Interviewer: What surface does this binder cover?

Designer: A helical face of a DUF4398 domain-containing protein from Pontibacter, where acidic side chains lie beside a nonpolar patch.

Interviewer: The target's sequence is: MHTITKYSLLSICFLLLLSCNNNEANEESEIAYTEYKDYVTQTEAEANAELSETEMRAMRKSVQDSTLWQTESAELMQEYDTREKRVRNNIDTYDEARRAEIEDLDARYNMAIENRERKYQEVSRRYKLREDLVGLPISADDLTAISATELAPTYTRFVDTLEDRVNEFETNEWNLIEGWWIALNNRKNALEGELSADAKRTIDNATAQYKQIREAELTVEGV

The starting minibinder is: DDDAEEYRYLRRKVRRRALFLPPDQREAIEAALRRIEKKGPAGLPELKALDRVVARLLAEFFGQ

Predicted complex (target, then binder):
């Protein structure tokens, strides 16, 4: 019993030291992995979701003020870098299956960031074009801000802008232009009883000009 | 091997971080990345240099 007790005490102390160090390394590596995985999957879910009305307003605000987007982007990049670095600091603790999962999460995060950037660029393109064509600030909710006295000048602005910039637009932008033209026509219909004869003539002339521009564009691109 | 793994890692890192750059800089980084990709893992030294360039550009852009 005395010989076993001596070896047992030394073995227990040595095993406790090894077990404690291994448990701390394993615990840290699991926390690092779990927080990384949770962050990537949450980011992926947010990037893939459709924008709510509230999120769309926030994104238009970020398009209007790029410092908001820059700040959000810096935070996003820092949040990922912190977690990814923590995982890399533990890379030797993970087995090959876990390292493959980490590589997969890294690739999925890249796709999520690409989707996030694509959403921002789509909102930017859509509402910067509205601002140029209609004159409403990017943050405006819809065209109800256009009064009856503003409507005819807005139509003129729309078609003059198109004619001036006709060579700058690609197919995706022409689809957006048509969408905003339809929205402007809907606003005209809502104001119809308030329009003067002069306003109606101006709008009719602008409408004829729009049709000519679109017919010329379709002929050149071979729609 | 370790060089091929580091190459794949840095390629993904550079590509995702370039998305945070202004469009003209992003296009330049993506063009450089495509040239390096033609070399495969043998382009690792150039990819490491590109990673440092992207880090400097991001620090400049977000430091304003």
């Amino acid at each position: 019993m005395h010989t076993i007790t001596k070896y047992s005490l030394l073995s227990i102390c040595f095993l406790l030291l090894l077990s404690c160090n291994n448990n701390e390394a394993n615990e840290e590596s699991e926390i690092a992995y779990t927080e990384y995985k949770d962050y990537v999957t949450q980011t992926e879910a947010e990037a893939n979701a459709e924008l709510s009305e509230t999120e769309m307003r926030a994104m238009r605000k970020s398009v209007q003020d790029s410092t908001l987007w820059q700040t959000e982007s810096a935070e996003l990049m820092q949040e990922y870098d912190t977690r990814e670095k923590r995982v890399r600091n533990n890379i030797d603790t993970y087995d090959e299956a876990r390292r493959a999962e980490i590589e997969d999460l890294d690739a999925r995060y890249n796709m999520a960031i690409e989707n996030r950037e694509r959403k921002y660029q789509e909102v930017s393109r859509r509402y910067k074009l509205r601002e140029d064509l209609v004159g409403l600030p990017i943050s405006a909710d819809d065209l109800t801000a256009i009064s009856a006295t503003e409507l005819a000048p807005t139509y003129t602005r729309f078609v003059d802008t198109l004619e001036d910039r006709v060579n700058e637009f690609e197919t995706n932008e022409w689809n957006l232009i048509e969408g905003w033209w339809i929205a402007l026509n809907n606003r005209k219909n809502a104001l119809e009883g308030e329009l003067s004869a002069d306003a109606k003539r101006t709008i009719d002339n602008a409408t004829a000009q729009y049709k000519q521009i679109r017919e010329a564009e379709l002929t050149v691109e071979g729609v | 091997d370790d060089d091929a793994e580091e190459y794949r890692y840095l390629r993904r890192k550079v590509r995702r971080r370039a998305l945070f750059l202004p469009p003209d800089q992003r296009e330049a980084i993506e063009a450089a990345l495509r040239r390096i990709e033609k070399k495969g893992p043998a382009g690792l030294p150039e990819l490491k240099a590109l990673d440092r360039v992207v880090a400097r550009l991001l620090a400049e852009f977000f430091g304003q």

How should I read the comparisons?

Designer: All structures and binding effects here come from computation, not measurement. Each design is compared with the template, the best so far. Residues numbered up to 64 are the binder's; those from 70 upward are the target's.

Interviewer: Asp2, in the binder's first helix, has no lasting target contact. Would you expect D2E to destabilise the complex?

Designer: No, stability likely stays the same. Glutamate keeps the charge and makes no steady contact either, so the template stands.

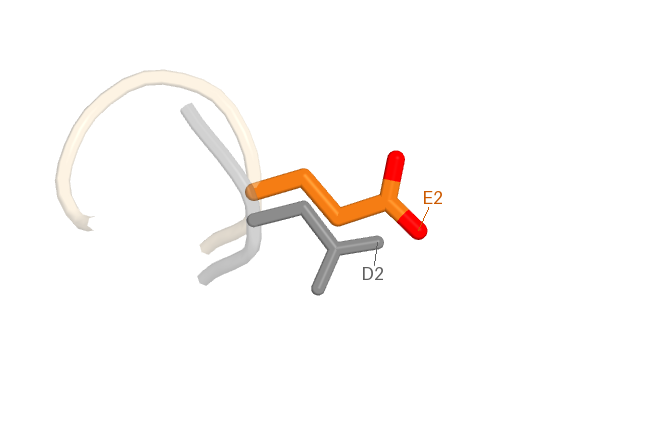
D2E, with no target residue near enough to draw; close-ups show old side chains gray, new ones orange and target residues blue. These views use one predicted model apiece and draw its polar contacts as dashes; some don't hold up in repeat predictions, and the text doesn't count them.

Interviewer: Arg17 forms a salt bridge with Asp81, and Phe61, in the third helix, rests against Gln70. How would affinity compare with R17P/F61M?

Designer: Predicted affinity is lower, and the pose is uncertain. Proline removes the charge and may disrupt the first helix, though either replacement could contribute.

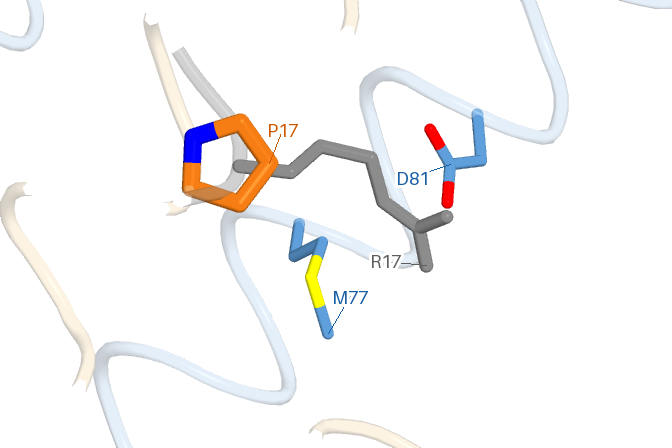
R17P near Met77 and Asp81, overlaid on the template's pose.

Interviewer: Leu19 lies against Ile113 and Glu114. After L19R, is binding more or less avid?

Designer: Apparently neither, in the prediction. The binder cannot be placed reliably, so I cannot say what the arginine touches. Leu19 stays.

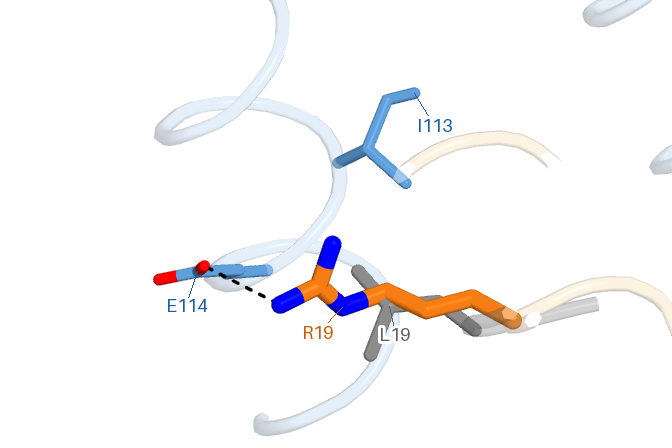
L19R beside Ile113 and Glu114.

Interviewer: Would F61A, cutting back the ring that meets Gln70, destabilise the complex?

Designer: No, stability is likely unchanged. Alanine loses that contact, while Tyr9 gains a hydrogen bond to Arg88. The ring seems dispensable, but the template stays.

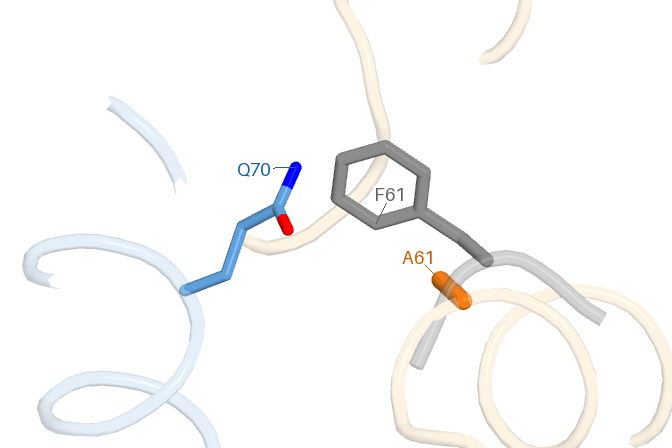
F61A beside Gln70.

Interviewer: Its neighbour Phe62 touches Gln70, Ala74 and Met77. Imagine a version differing only by F62S. How would affinity compare?

Designer: Predicted affinity is comparable, so serine is not adopted. It holds none of those contacts, suggesting that this ring adds little overall.

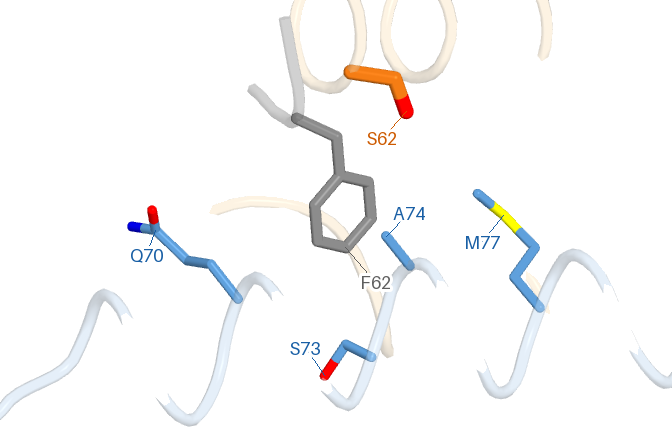
F62S with Gln70, Ser73, Ala74 and Met77.

Interviewer: Arg16 pairs with Asp106 and lies along Tyr80, Tyr109 and Asn110, while Phe61 meets Gln70. Is binding more or less avid after R16Q/F61K?

Designer: Less avid, the prediction suggests, with no dependable pose. Glutamine lacks arginine's charge and reach, which may matter, but the lysine's effect cannot be separated.

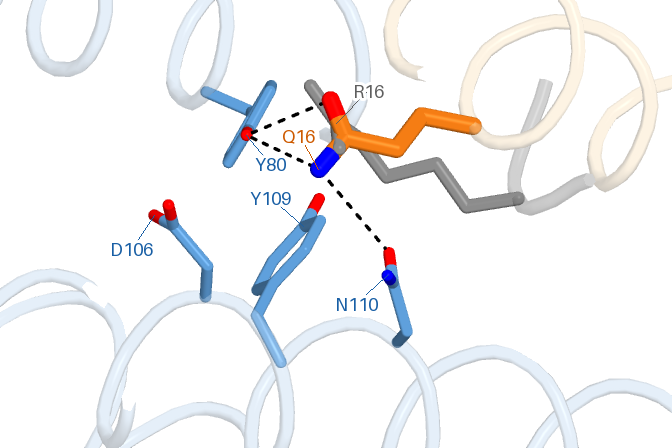
R16Q among Tyr80, Asp106, Tyr109 and Asn110.

Interviewer: Phe20 nestles against Ser73, Leu76, Met77 and Ile113. Arg26, in the second helix, pairs with Glu117. Would F20E/R26K destabilise the complex?

Designer: Yes, it is likely destabilised, and the binder's placement is unclear. A carboxylate on a largely nonpolar patch is plausibly costly. Lysine keeps the positive charge, but its shorter reach could also matter.

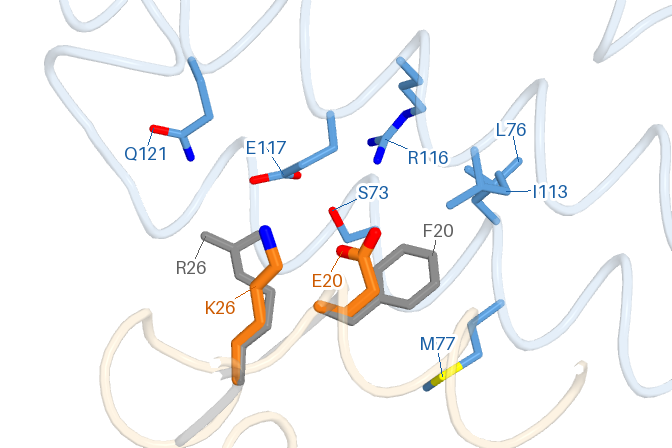
F20E/R26K overlaid on the template's pose, near Leu76, Met77, Ile113 and Glu117.

Interviewer: What about affinity with F20W/F61Q, changing the rings on that patch and on Gln70?

Designer: It is predicted to be lower, again without a trustworthy pose. Tryptophan may be too bulky there, although glutamine could share the blame.

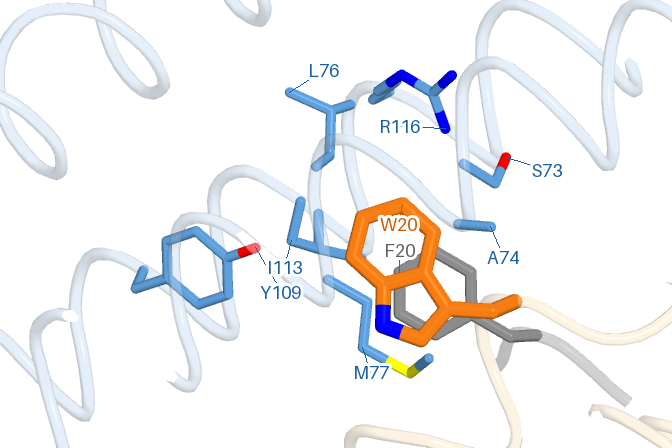
F20W near Ser73, Leu76, Met77 and Ile113.

Interviewer: Arg8 makes a salt bridge with Glu103. Does R8Y make binding more or less avid?

Designer: Modelled binding looks unchanged, and Arg8 stays. Tyrosine finds no steady partner. Arg12 also pairs with Glu103 in the template, which may make the lost bridge expendable.

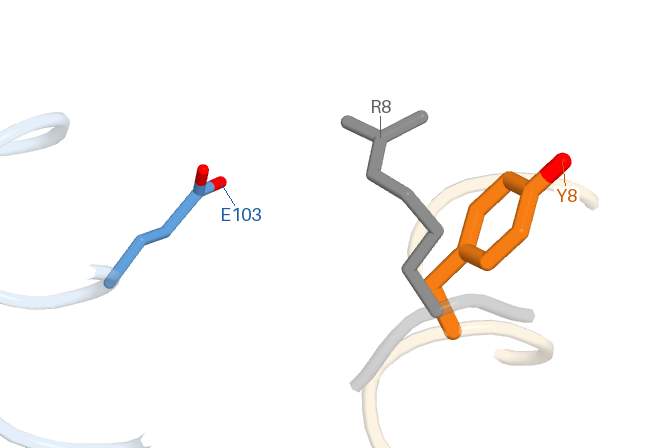
R8Y beside Glu103.

Interviewer: R17T/F62L replaces Asp81's partner and the ring on Gln70, Ala74 and Met77. Would that destabilise the complex?

Designer: Yes, likely so, and no clear pose emerges. Threonine cannot form the salt bridge and suits helices poorly, but this pair alone cannot assign the cause.

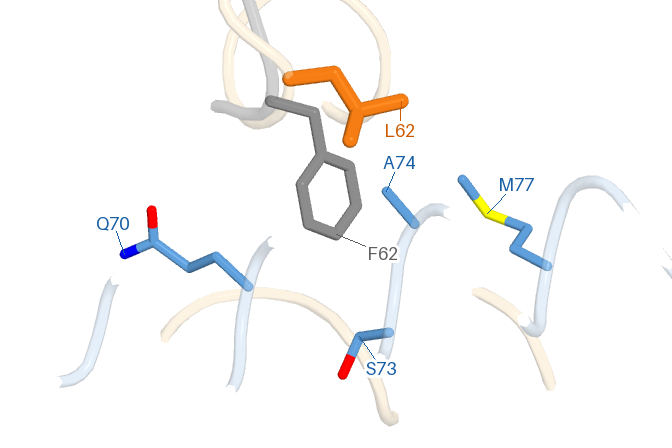
F62L from R17T/F62L, overlaid on the template's pose near Gln70, Ala74 and Met77.

Interviewer: Imagine F62L alone, at those same contacts. How would affinity compare?

Designer: Predicted affinity is higher, and this becomes the template. Leucine keeps Gln70 and Ala74 but loses Met77, so the contacts do not explain the gain. The result does point to R17T as the harmful half of the previous pair.

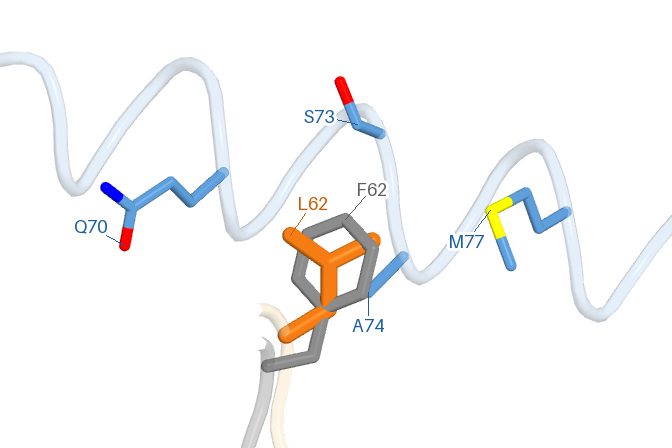
F62L with Gln70, Ser73, Ala74 and Met77.

Interviewer: R16N changes the arginine that bridges to Asp106 and lies along Tyr80, Tyr109 and Asn110. More or less avid?

Designer: Less avid, by prediction, with the pose in doubt. This isolates position 16: short, neutral asparagine presumably supplies neither the salt bridge nor the long packing surface.

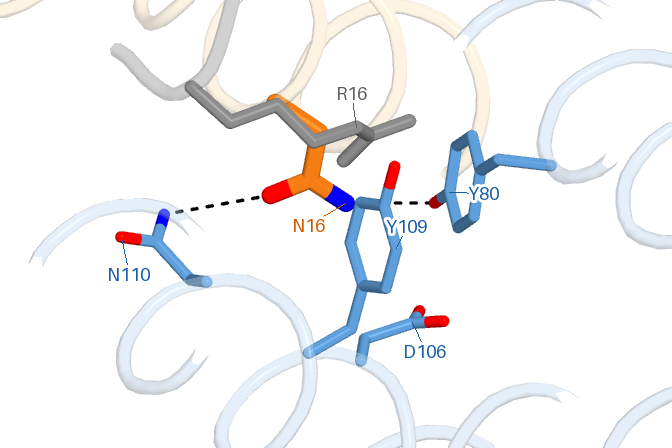
R16N among Tyr80, Asp106, Tyr109 and Asn110.

Interviewer: Would R16A/F20M, changing that arginine and the ring on the nonpolar patch, destabilise the complex?

Designer: Yes, the predicted loss is large, and the binder has no convincing placement. Alanine strips away almost the whole arginine side chain, which fits the other losses at 16. Methionine's share is unknown.

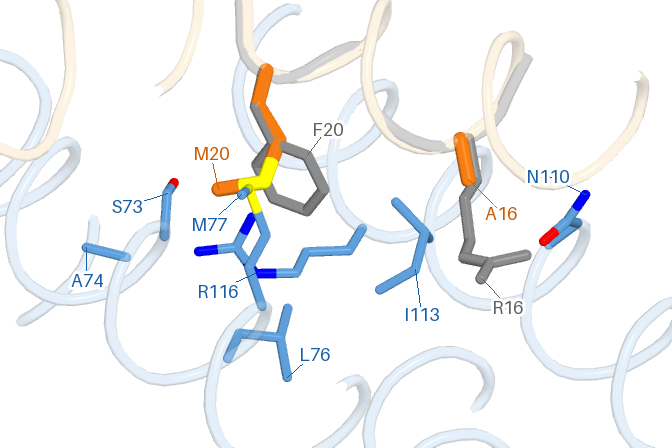
R16A/F20M overlaid on the template's pose, near Leu76, Met77, Asn110 and Ile113.

Interviewer: Phe20 still touches Ser73, Leu76, Met77 and Ile113, and Phe61 touches Gln70. How would affinity compare with F20L/F61Y?

Designer: Predicted affinity is far higher, and both replacements enter the template. Leu20 contacts just Ser73 and Met77, Tyr61 stays against Gln70, and Leu58 loses contact with Met77. Compact leucine may settle more easily, or tyrosine may suit a polar neighbour. The contacts do not explain so large a gain, and neither replacement can take sole credit.

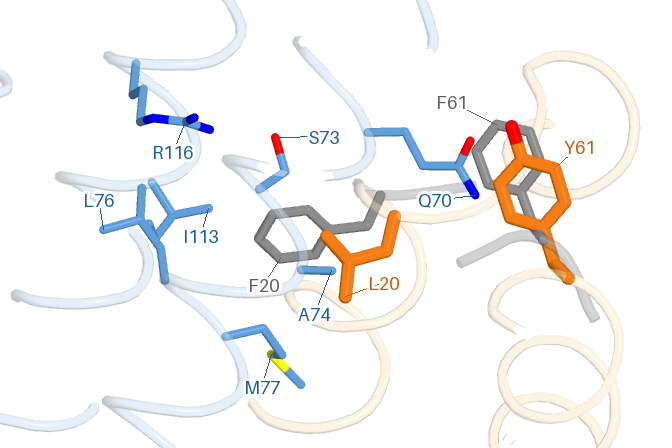
F20L/F61Y with Gln70, Ser73, Leu76, Met77 and Ile113.

Interviewer: In the first helix, Glu5 has no steady contact, while Tyr9 hydrogen-bonds to Glu84 and leans on it and Arg88. After E5Y/Y9R, is binding more or less avid?

Designer: More avid, the prediction suggests, so both are carried forward. Tyr5 lies against Glu103. Arg9 forms a salt bridge with Glu84, though it also touches the like-charged Arg88. Leu20 picks up Ala74 as Leu62 loses it. Losing an acid and gaining a base plausibly suits this acidic face, but their effects are not separated.

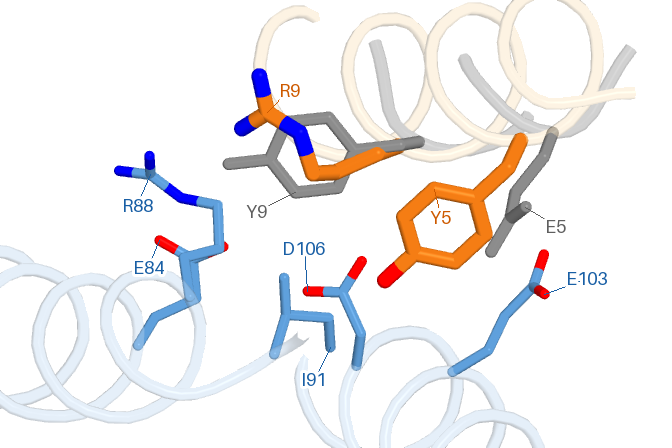
E5Y/Y9R with Glu84, Arg88, Ile91, Glu103 and Asp106.

Interviewer: Val54, in the third helix, makes no regular target contact. Would V54A destabilise the complex?

Designer: Yes, it is likely destabilised, so valine stays. Alanine makes no steady contact either, yet Leu20 loses Ala74 and Arg26 loses its bridge to Glu117. Valine may support the binder's own fold and so position those residues.

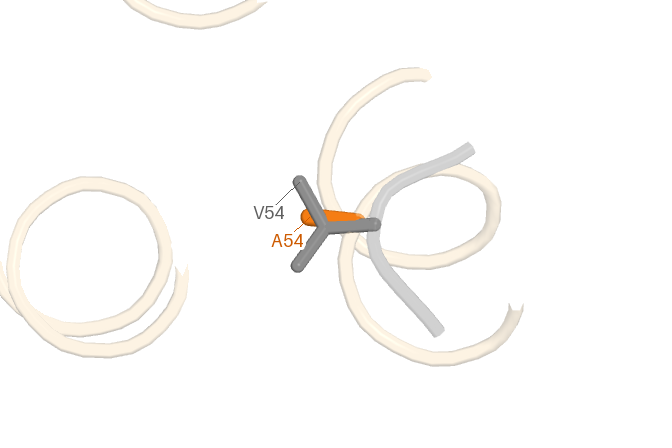
V54A, with no target residue near enough to draw.

Interviewer: Which design is best overall?

Designer: The one carrying E5Y/Y9R/F20L/F61Y/F62L. It is predicted to bind far better than the start, with a confidently modelled interface. Its sequence is: DDDAYEYRRLRRKVRRRALLLPPDQREAIEAALRRIEKKGPAGLPELKALDRVVARLLAEYLGQ

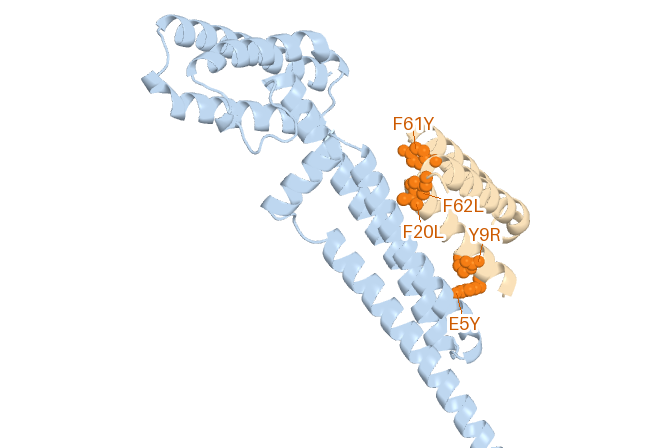
The final complex, with the target pale blue, the binder pale orange and side chains that differ from the start as orange spheres.

Interviewer: What does this target want from a binder?

Designer: The predictions favor a first helix rich in arginine, facing the target's acids. Arg16 has the clearest support: it pairs with Asp106, hydrogen-bonds to Asn110 and lies along Met77, Tyr80, Tyr109 and Ile113. Arg17 pairs with Asp81 and also appears important. Arg12 engages Glu103 and Asp106, though it is never varied. Further bridges join Arg9 to Glu84, Arg15 to Glu114, Arg26 to Glu117 and the more expendable Arg8 to Glu103.

Beside those charges, the favored design has Leu19 on Ile113, Leu20 on Ser73, Ala74 and Met77, and tyrosines at 5 and 61 against Glu103 and Gln70. Leucine is preferred at 62, even though it ends without a steady contact.

The predictions argue against shorter, neutral side chains at 16, proline or threonine at 17, and trimming Val54. Glutamate, tryptophan and methionine at 20 call for caution too, though each appears only alongside another replacement.